Editing an antibody Fv against a FaeA/PapI family regulator

The starting design was an antibody Fv that sat across helices and a connecting loop of its target, a FaeA/PapI family transcriptional regulator from Zhenpiania hominis (possibly a single domain of it). Every structure and effect on binding here came from computation rather than experiment.

Target sequence: MAIKNGDKKKVSKKTEQQLQQILEYMTPDQEYKTSELAEVIGIKASRARVLVNELVKSGKIRASGKNKGRRYKRI

Starting design: VH: EVQLQESGPSLVKPSQTLSLTCSVTGDSLTSNLLNWIRKFPGNKLEYMGYITLSGRTGYNPSLESRISITRDTSKNQYYLQLNSVTTEDTATYFCARKGLLQFFGYWGQGTTLTVSS VL: QAVVTQESALTTSPGETVTLTCRSSTGAVTSLNFANWVQEKPDHLFTGLIGGTSNRAPGVPARFSGSLIGDKAALTITGAQTEDEAIYFCALRYGSNWVFGGGTKLTVL

Predicted complex (target, then binder):
């Protein structure tokens, strides 16, 4: 989630760190489930889902598959 | 306090398989990736690969056909297997823990392997 | 195959500012290479300094900072001290791999 205070446009430090942790973990040649990403960075599945959706919206990762087959890849 | 210790043979013959163990004490395995790194004579470092708690691995492409990293969570141990070794695999092998966005912060003392007939 | 290049050696003096660089053969270094800096002192004493380009490890002196400068990752030591004499390696993330540079031997005279 983004937090704006005064002069600068910033995602909260915690959110930015978590987004970058996901991006460091993921590689372009592998597919990932949300549950694995949640486990690796030590967050709840619901939080991981929010972060993953944000990365998809920003064009940093790509979704594929449906339902329990849904996977994500780094772009 | 986290401590890592590598163990295994100090001498292996060409064409054999190298098997090393990294024993981790003093902390949970839950948040950091376990990495294998080697240092060649001449002080060059080469990243070998990692394993996560869920068992996902990622490998240096130059080693991918010969390397296997595994773990036993009940023993808090991680294993490196490198097949078909040659004298070019002579190096000091380290295991290291690294959190995401963090530095390579916990290194073992290293174990030196010589590959020689 | 990516090659990561560092200065082989640099000499500085106590109190001086010195910058070590880390170049990628594949193009400009970005935040998605998650640059790491590691210090090595005798007997394989490795100390992590910086991860994720600029994140300083706990206990690492504030004189160490990491950044991107131009197309490279950089480690800047502001006010070098004699104990900073060491070999400094950078590592860049590529796919599932990290590639280490050849290391910079920093001499502080």
């Amino acid at each position: 989630m983004a937090i704006k205070n005064g002069d600068k446009k910033k995602v909260s430090k915690k959110t930015e760190q978590q987004l970058q942790q996901i991006l460091e973990y993921m590689t372009p040649d592998q597919e990932y489930k949300t549950s694995e990403l949640a486990e690796v960075i030590g967050i709840k599945a619901s939080r991981a889902r929010v972060l993953v959706n944000e990365l998809v919206k920003s064009g940093k990762i790509r979704a594929s598959g449906k339902n329990k087959g849904r996977r994500y890849k780094r772009i | 306090e986290v401590q890592l210790q590598e163990s295994g043979p100090s001498l292996v013959k060409p064409s054999q398989t190298l098997s090393l163990t990294c024993s981790v004490t003093g902390d949970s395995l839950t948040s950091n990736l376990l990495n294998w790194i080697r240092k060649f004579p001449g002080n060059k470092l080469e990243y070998m690969g990692y394993i996560t708690l869920s068992g996902r691995t990622g490998y240096n492409p130059s080693l991918e056909s010969r390397i296997s990293i595994t773990r036993d969570t009940s023993k808090n141990q991680y294993y490196l297997q490198l097949n078909s070794v040659t004298t070019e695999d002579t190096a000091t092998y380290f295991c290291a823990r690294k959190g995401l966005l963090q530095f390579f912060g916990y290194w073992g003392q290293g174990t030196t392997l010589t590959v020689s007939s | 195959q990516a090659v990561v290049t560092q200065e082989s050696a640099l000499t500085t003096s106590p109190g001086e500012t010195v910058t070590l660089t880390c170049r990628s053969s594949t193009g400009a270094v970005t935040s998605l290479n998650f640059a790491n800096w590691v210090q090595e002192k005798p007997d394989h004493l490795f100390t992590g300094l910086i991860g994720g380009t600029s994140n300083r490890a706990p206990g690492v002196p504030a004189r160490f900072s990491g950044s991107l400068i131009g197309d490279k990752a950089a480690l800047t030591i502001t006010g070098a001290q004699t104990e900073d004499e060491a070999i400094y390696f950078c590592a860049l993330r590529y796919g599932s791999n990290w590639v280490f540079g050849g290391g910079t031997k920093l001499t502080v005279l």

Numbering is sequential along each chain; binder residues are marked heavy or light, and unmarked residues are the target's. Heavy CDR3 and light CDR1 covered the helix from Gln17 to Tyr25, with heavy Lys98 forming a salt bridge to Glu24. Heavy CDR2 reached toward Gln30 and Glu36.

1. This round combined heavy p.Arg56Lys, heavy p.Leu100Phe and light p.Phe34Leu. Heavy Arg56 had hydrogen-bonded to Gln30 and the Glu31 backbone, lain against Tyr32 and salt-bridged Glu36. Heavy Leu100 had touched Gln21, Glu24 and Tyr25, and light Phe34 had covered Gln20, Leu23 and Glu24. In this variant, the predicted interaction was greatly weakened. No reliable pose emerged, though lysine plausibly could not reproduce arginine's spread of hydrogen bonds.

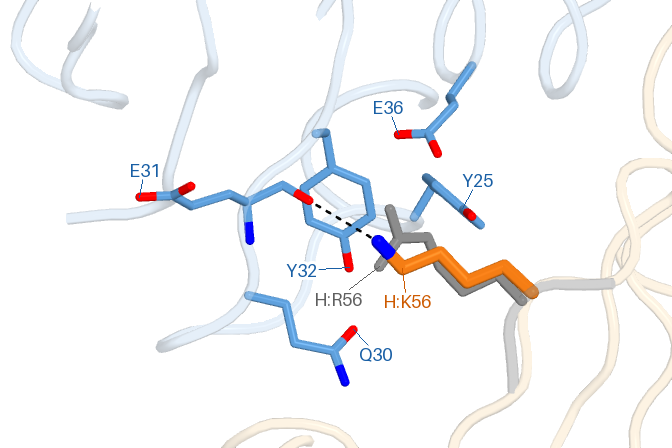
Heavy p.Arg56Lys, with the old side chain gray, the new one orange, and target Gln30, Glu31, Tyr32 and Glu36 blue. Throughout, dashed lines are the polar contacts of just the one model drawn; the text counts only contacts that most of the models share.

2. Heavy p.Arg56Ile, p.Gly58Asn and p.Leu101Val replaced that same arginine, a glycine without steady contacts, and a leucine lying against Gln17, Gln20 and Gln21. The edits were predicted to render the binder less potent than the baseline. Heavy Ile56 kept only packing against Glu36, heavy Asn58 found no partner, and heavy Val101 merely grazed the helix. These losses probably outweighed contacts gained elsewhere.

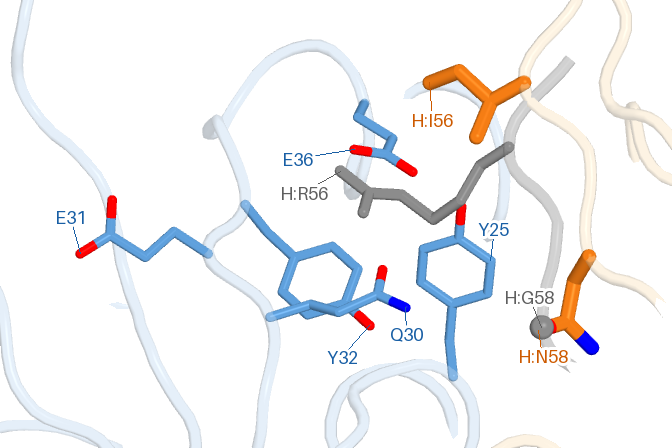
Heavy p.Arg56Ile and p.Gly58Asn, with target Gln30, Tyr32 and Glu36.

3. Heavy p.Thr30Asp changed a residue grazing Glu39, while light p.Leu32Val and p.Phe34Lys changed residues resting on Leu23. By the prediction, they left the binder holding less tightly. The pose shifted: light Val32 met Pro28, and light Lys34 bonded to the Glu24 and Met26 backbones but sat near Arg74. Trading aromatic packing for a like-charge encounter may have hurt.

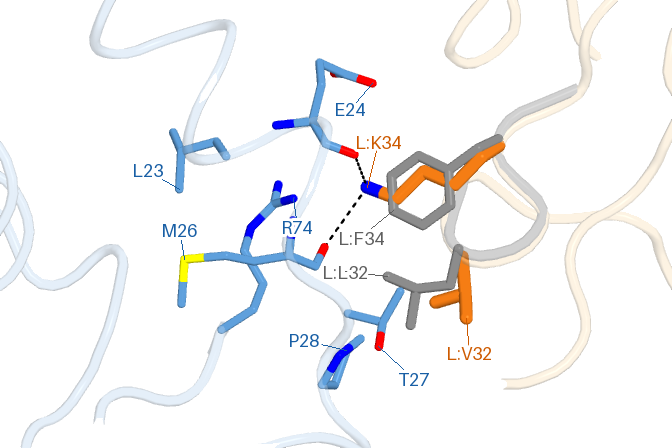
Light p.Phe34Lys and p.Leu32Val, with target Glu24, Met26, Pro28 and Arg74, and the old binder laid onto the new pose.

4. Heavy p.Tyr50Phe and p.Thr57Val altered residues that brushed Gln30, and heavy p.Leu100Asn replaced the leucine on Gln21, Glu24 and Tyr25. In the model, the binder was about as sticky as before, so the baseline stayed. Heavy Asn100 lost the packing but kept a backbone hydrogen bond to Gln21. The leucine side chain seemed dispensable, although new contacts elsewhere may have compensated.

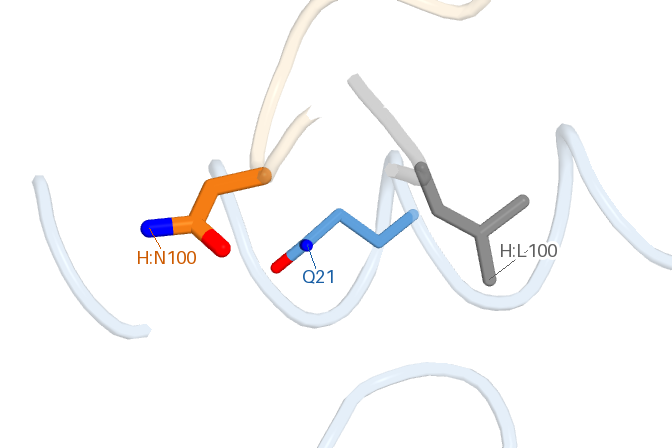
Heavy p.Leu100Asn beside target Gln21, with the old binder laid onto the new pose.

5. Heavy p.Tyr50Lys, near Gln30, came with heavy p.Leu100Lys and light p.Phe34Ile, both at positions touching Glu24. In this variant, the computed interaction was much weaker. Without a dependable pose, extra charge in a packed interface and loss of the light Phe34 ring remained only possible causes.

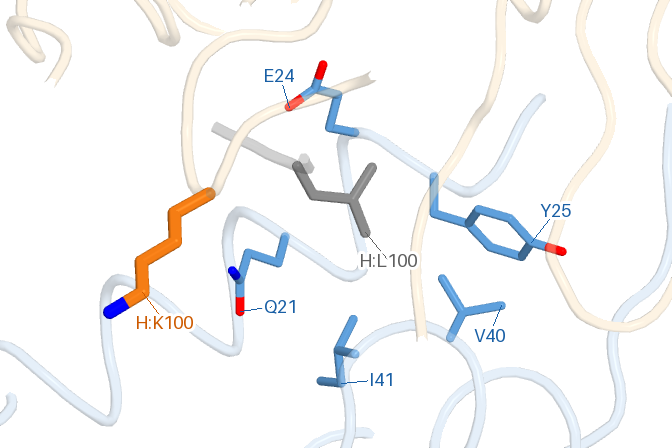
Heavy p.Leu100Lys laid onto the earlier pose, with target Gln21, Glu24 and Tyr25.

6. Heavy p.Arg56Ile and p.Leu101Gly revisited the partners of Glu36 and Gln17, while light p.Arg93Lys changed a hydrogen-bond donor to the Glu24 backbone. These edits were expected to make binding less potent than the baseline's. Light Lys93 kept its bond, but heavy Ile56 lost the polar network and heavy Gly101 only skimmed Gln21, making the heavy edits the likelier cause.

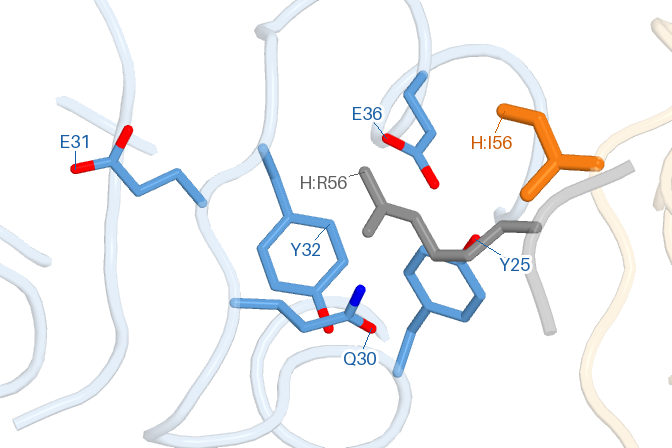
Heavy p.Arg56Ile, with target Gln30, Glu31, Tyr32 and Glu36.

7. Heavy p.Thr52Ile, heavy p.Leu53Gly and light p.Leu32Glu replaced, respectively, a threonine on Tyr25, a leucine without steady contacts and a leucine on Leu23. The prediction had the binder holding more tightly, and all three edits entered the baseline. Heavy Ile52 spanned Tyr25 and Val40, the heavy Gly53 backbone bonded to Glu39, and light Glu32 salt-bridged Lys60. Heavy CDR1 also gained hydrogen bonds to Glu39 and the Val40 backbone. Nonpolar packing, closer approach and charge pairing could each have helped.

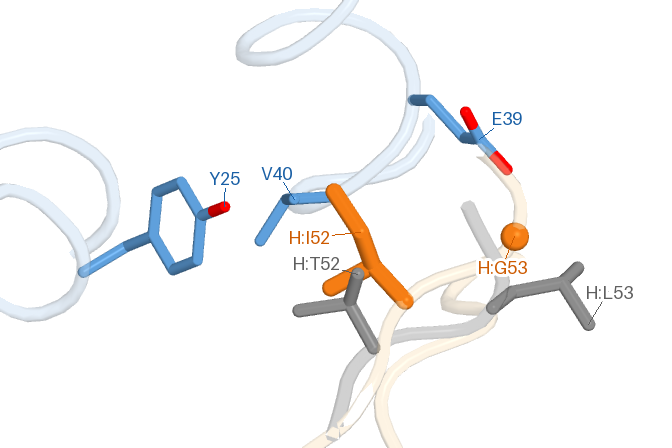
Heavy p.Thr52Ile and p.Leu53Gly, with target Tyr25, Glu39 and Val40.

8. Heavy p.Thr30Asn changed a residue skimming Gly42, light p.Glu32Trp the partner of Lys60, and light p.Arg93Thr a donor to the Glu24 and Tyr25 backbones. In this variant, the modelled interaction was sharply weakened. Heavy Asn30 met Gly42 and light Trp32 lay against Leu23, Lys60 and Arg74, but light Thr93 had no steady contact. The added packing apparently could not replace the salt bridge and backbone bonds.

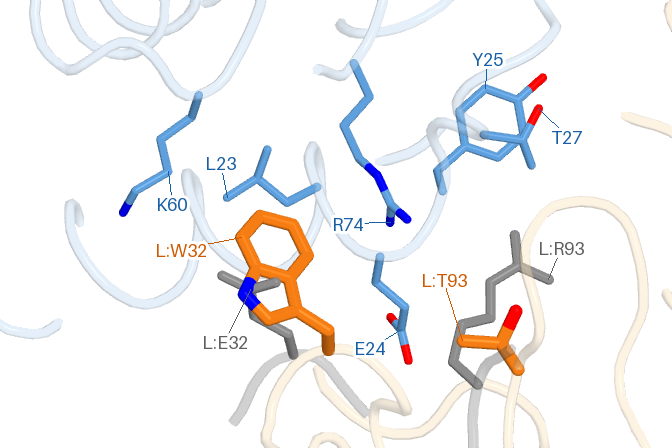
Light p.Glu32Trp and p.Arg93Thr, with target Leu23, Glu24, Lys60 and Arg74.

9. Heavy p.Gly53Arg and p.Arg56Leu changed the partners of Glu39 and Glu36, and light p.Gly95Lys a residue brushing Thr27 and Pro28. They were predicted to render the binder far less potent than the baseline. No trustworthy pose resulted, but removing heavy Arg56 was again a plausible contributor.

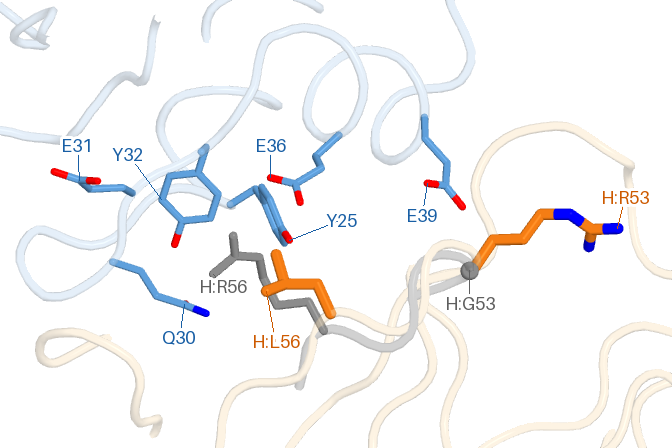
Heavy p.Arg56Leu and p.Gly53Arg, with target Gln30, Tyr32, Glu36 and Glu39.

10. Heavy p.Gly53Met and p.Lys98Val replaced residues bonded to Glu39 and Gln21, respectively, and light p.Gly95Thr the glycine near Pro28. As computed, they left the binder holding far less tightly. Heavy Met53 kept its backbone bond and light Thr95 rested on Pro28, whereas heavy Val98 lost contact. Losing the lysine's reach and charge may have mattered, though the contacts did not fully explain so large a drop.

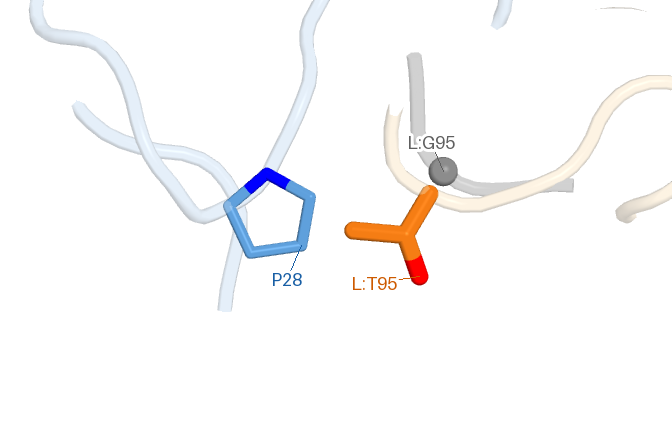
Light p.Gly95Thr beside target Pro28.

11. Heavy p.Ile52Tyr replaced the residue spanning Tyr25 and Val40, light p.Asn55Thr one bonded to Gln17 and Gln20, and light p.Arg93Leu the donor to the Glu24 backbone. In the model, the binder became much less sticky. The pose was uncertain; tyrosine may have been too bulky, and a leucine side chain cannot donate hydrogen bonds.

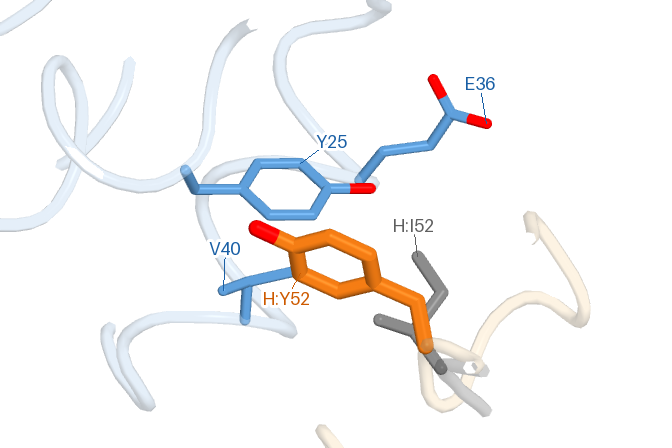
Heavy p.Ile52Tyr laid onto the earlier pose, with target Tyr25, Glu36 and Val40.

12. Heavy p.Ile52Ser and light p.Arg93Ile revisited those Val40 and Glu24 contacts, alongside heavy p.Leu101Arg at the leucine against Gln17 and Gln21. In this variant, the predicted interaction was severely weakened. No reliable pose was available, but swapping polar and nonpolar character at all three positions plausibly spoiled the fit.

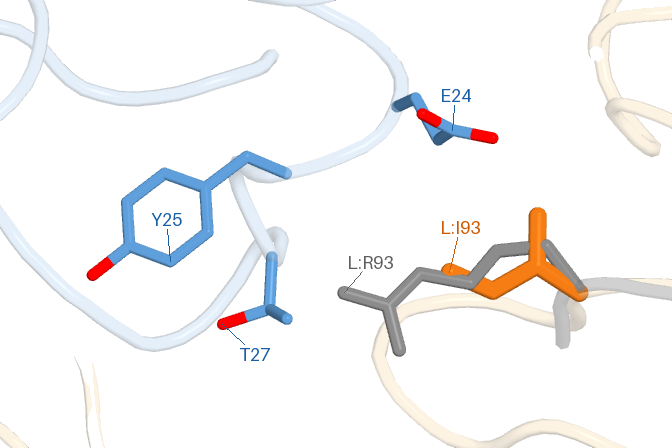
Light p.Arg93Ile laid onto the earlier pose, with target Glu24, Tyr25 and Thr27.

13. Heavy p.Ile52Asn and p.Arg56Thr changed the partners of Val40 and Glu36, and light p.Gly95Ser the glycine by Pro28. The binder was expected to be far less potent than the baseline. Heavy Asn52 hydrogen-bonded to Tyr25, but heavy Leu33 and Tyr50 lost their packing there, and heavy Thr56 had no steady partner. Light Ser95 only grazed the target's loop. The new bond probably could not repay those losses.

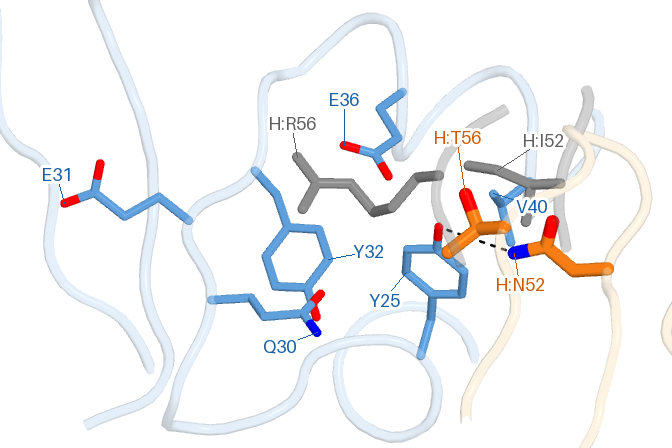
Heavy p.Arg56Thr and p.Ile52Asn, with target Tyr25, Gln30, Glu36 and Val40.

14. Heavy p.Ile52Lys, p.Thr57Phe and p.Phe103Leu replaced the isoleucine on Tyr25 and Val40, a threonine brushing Gln30, and a ring against Glu24. By the prediction, they left the binder holding much less tightly. The pose was unresolved, though a charge beside Val40 seemed a poor match.

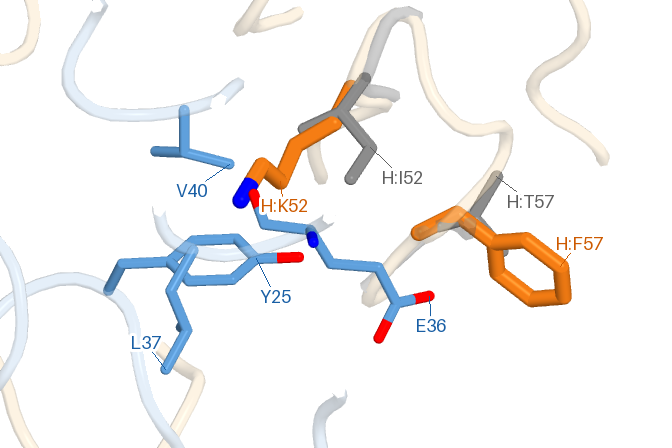
Heavy p.Ile52Lys and p.Thr57Phe laid onto the earlier pose, with target Tyr25, Leu37 and Val40.

15. Heavy p.Leu100Gly changed a residue by then only grazing Gln21, light p.Gly95Arg the glycine near Pro28, and light p.Trp98Arg a ring against Glu24. In the model, the binder became stickier, and these edits joined the baseline. Light Arg95 lay on Pro28, light Arg98 bonded to the Glu24 backbone, and heavy Gly100 still grazed Gln21. Light Asn36 and heavy Ser54 gained bonds to Glu24 and Glu39, respectively. Together these probably outweighed lost bonds to Gln20 and heavy Ile52's departure from Tyr25.

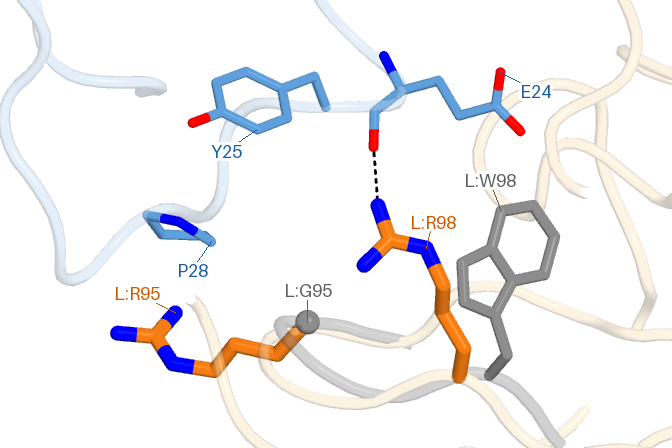
Light p.Gly95Arg and p.Trp98Arg, with target Glu24, Tyr25 and Pro28.

The best design carried heavy p.Thr52Ile, p.Leu53Gly and p.Leu100Gly with light p.Leu32Glu, p.Gly95Arg and p.Trp98Arg. It had a confidently modelled interface and was predicted to bind far better than the start.

Final design: VH: EVQLQESGPSLVKPSQTLSLTCSVTGDSLTSNLLNWIRKFPGNKLEYMGYIIGSGRTGYNPSLESRISITRDTSKNQYYLQLNSVTTEDTATYFCARKGGLQFFGYWGQGTTLTVSS VL: QAVVTQESALTTSPGETVTLTCRSSTGAVTSENFANWVQEKPDHLFTGLIGGTSNRAPGVPARFSGSLIGDKAALTITGAQTEDEAIYFCALRYRSNRVFGGGTKLTVL

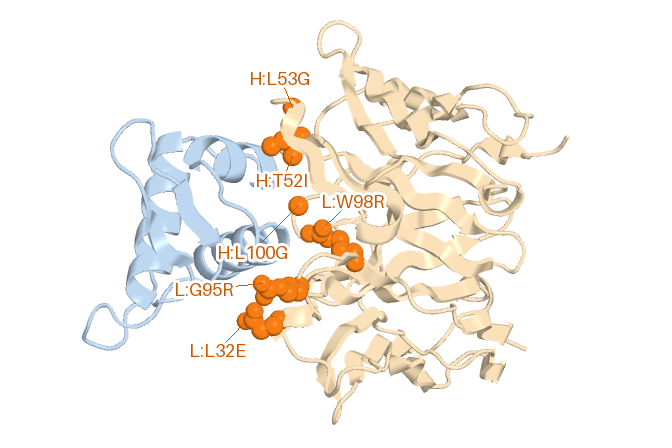
The whole final complex, with the target pale blue, the binder pale orange, and side chains differing from the start as orange spheres.

Since edits always came in groups, preferences at single positions remained inferences. On the heavy chain, the predictions favored Arg56 for the site around Gln30 and Glu36, a medium nonpolar side chain like Ile52 against Val40, and small residues at 53 and 54 bonding to Glu39. Heavy Leu33 and Tyr50 covered Tyr25, heavy Lys98 and Leu101 held Gln21, and heavy position 100 needed no side chain.

On the light chain, they favored an aromatic ring at 34, an acid at 32 near target Lys60 and Arg74, and long donors at 93 and 98 reaching the backbone around Glu24. Light Arg95 fitted against Pro28, although other replacements there appeared only in poorer variants. The predictions argued against replacing heavy Arg56 or light Phe34, shortening heavy Leu101 or light Arg93, and putting polar, charged or aromatic side chains at heavy position 52.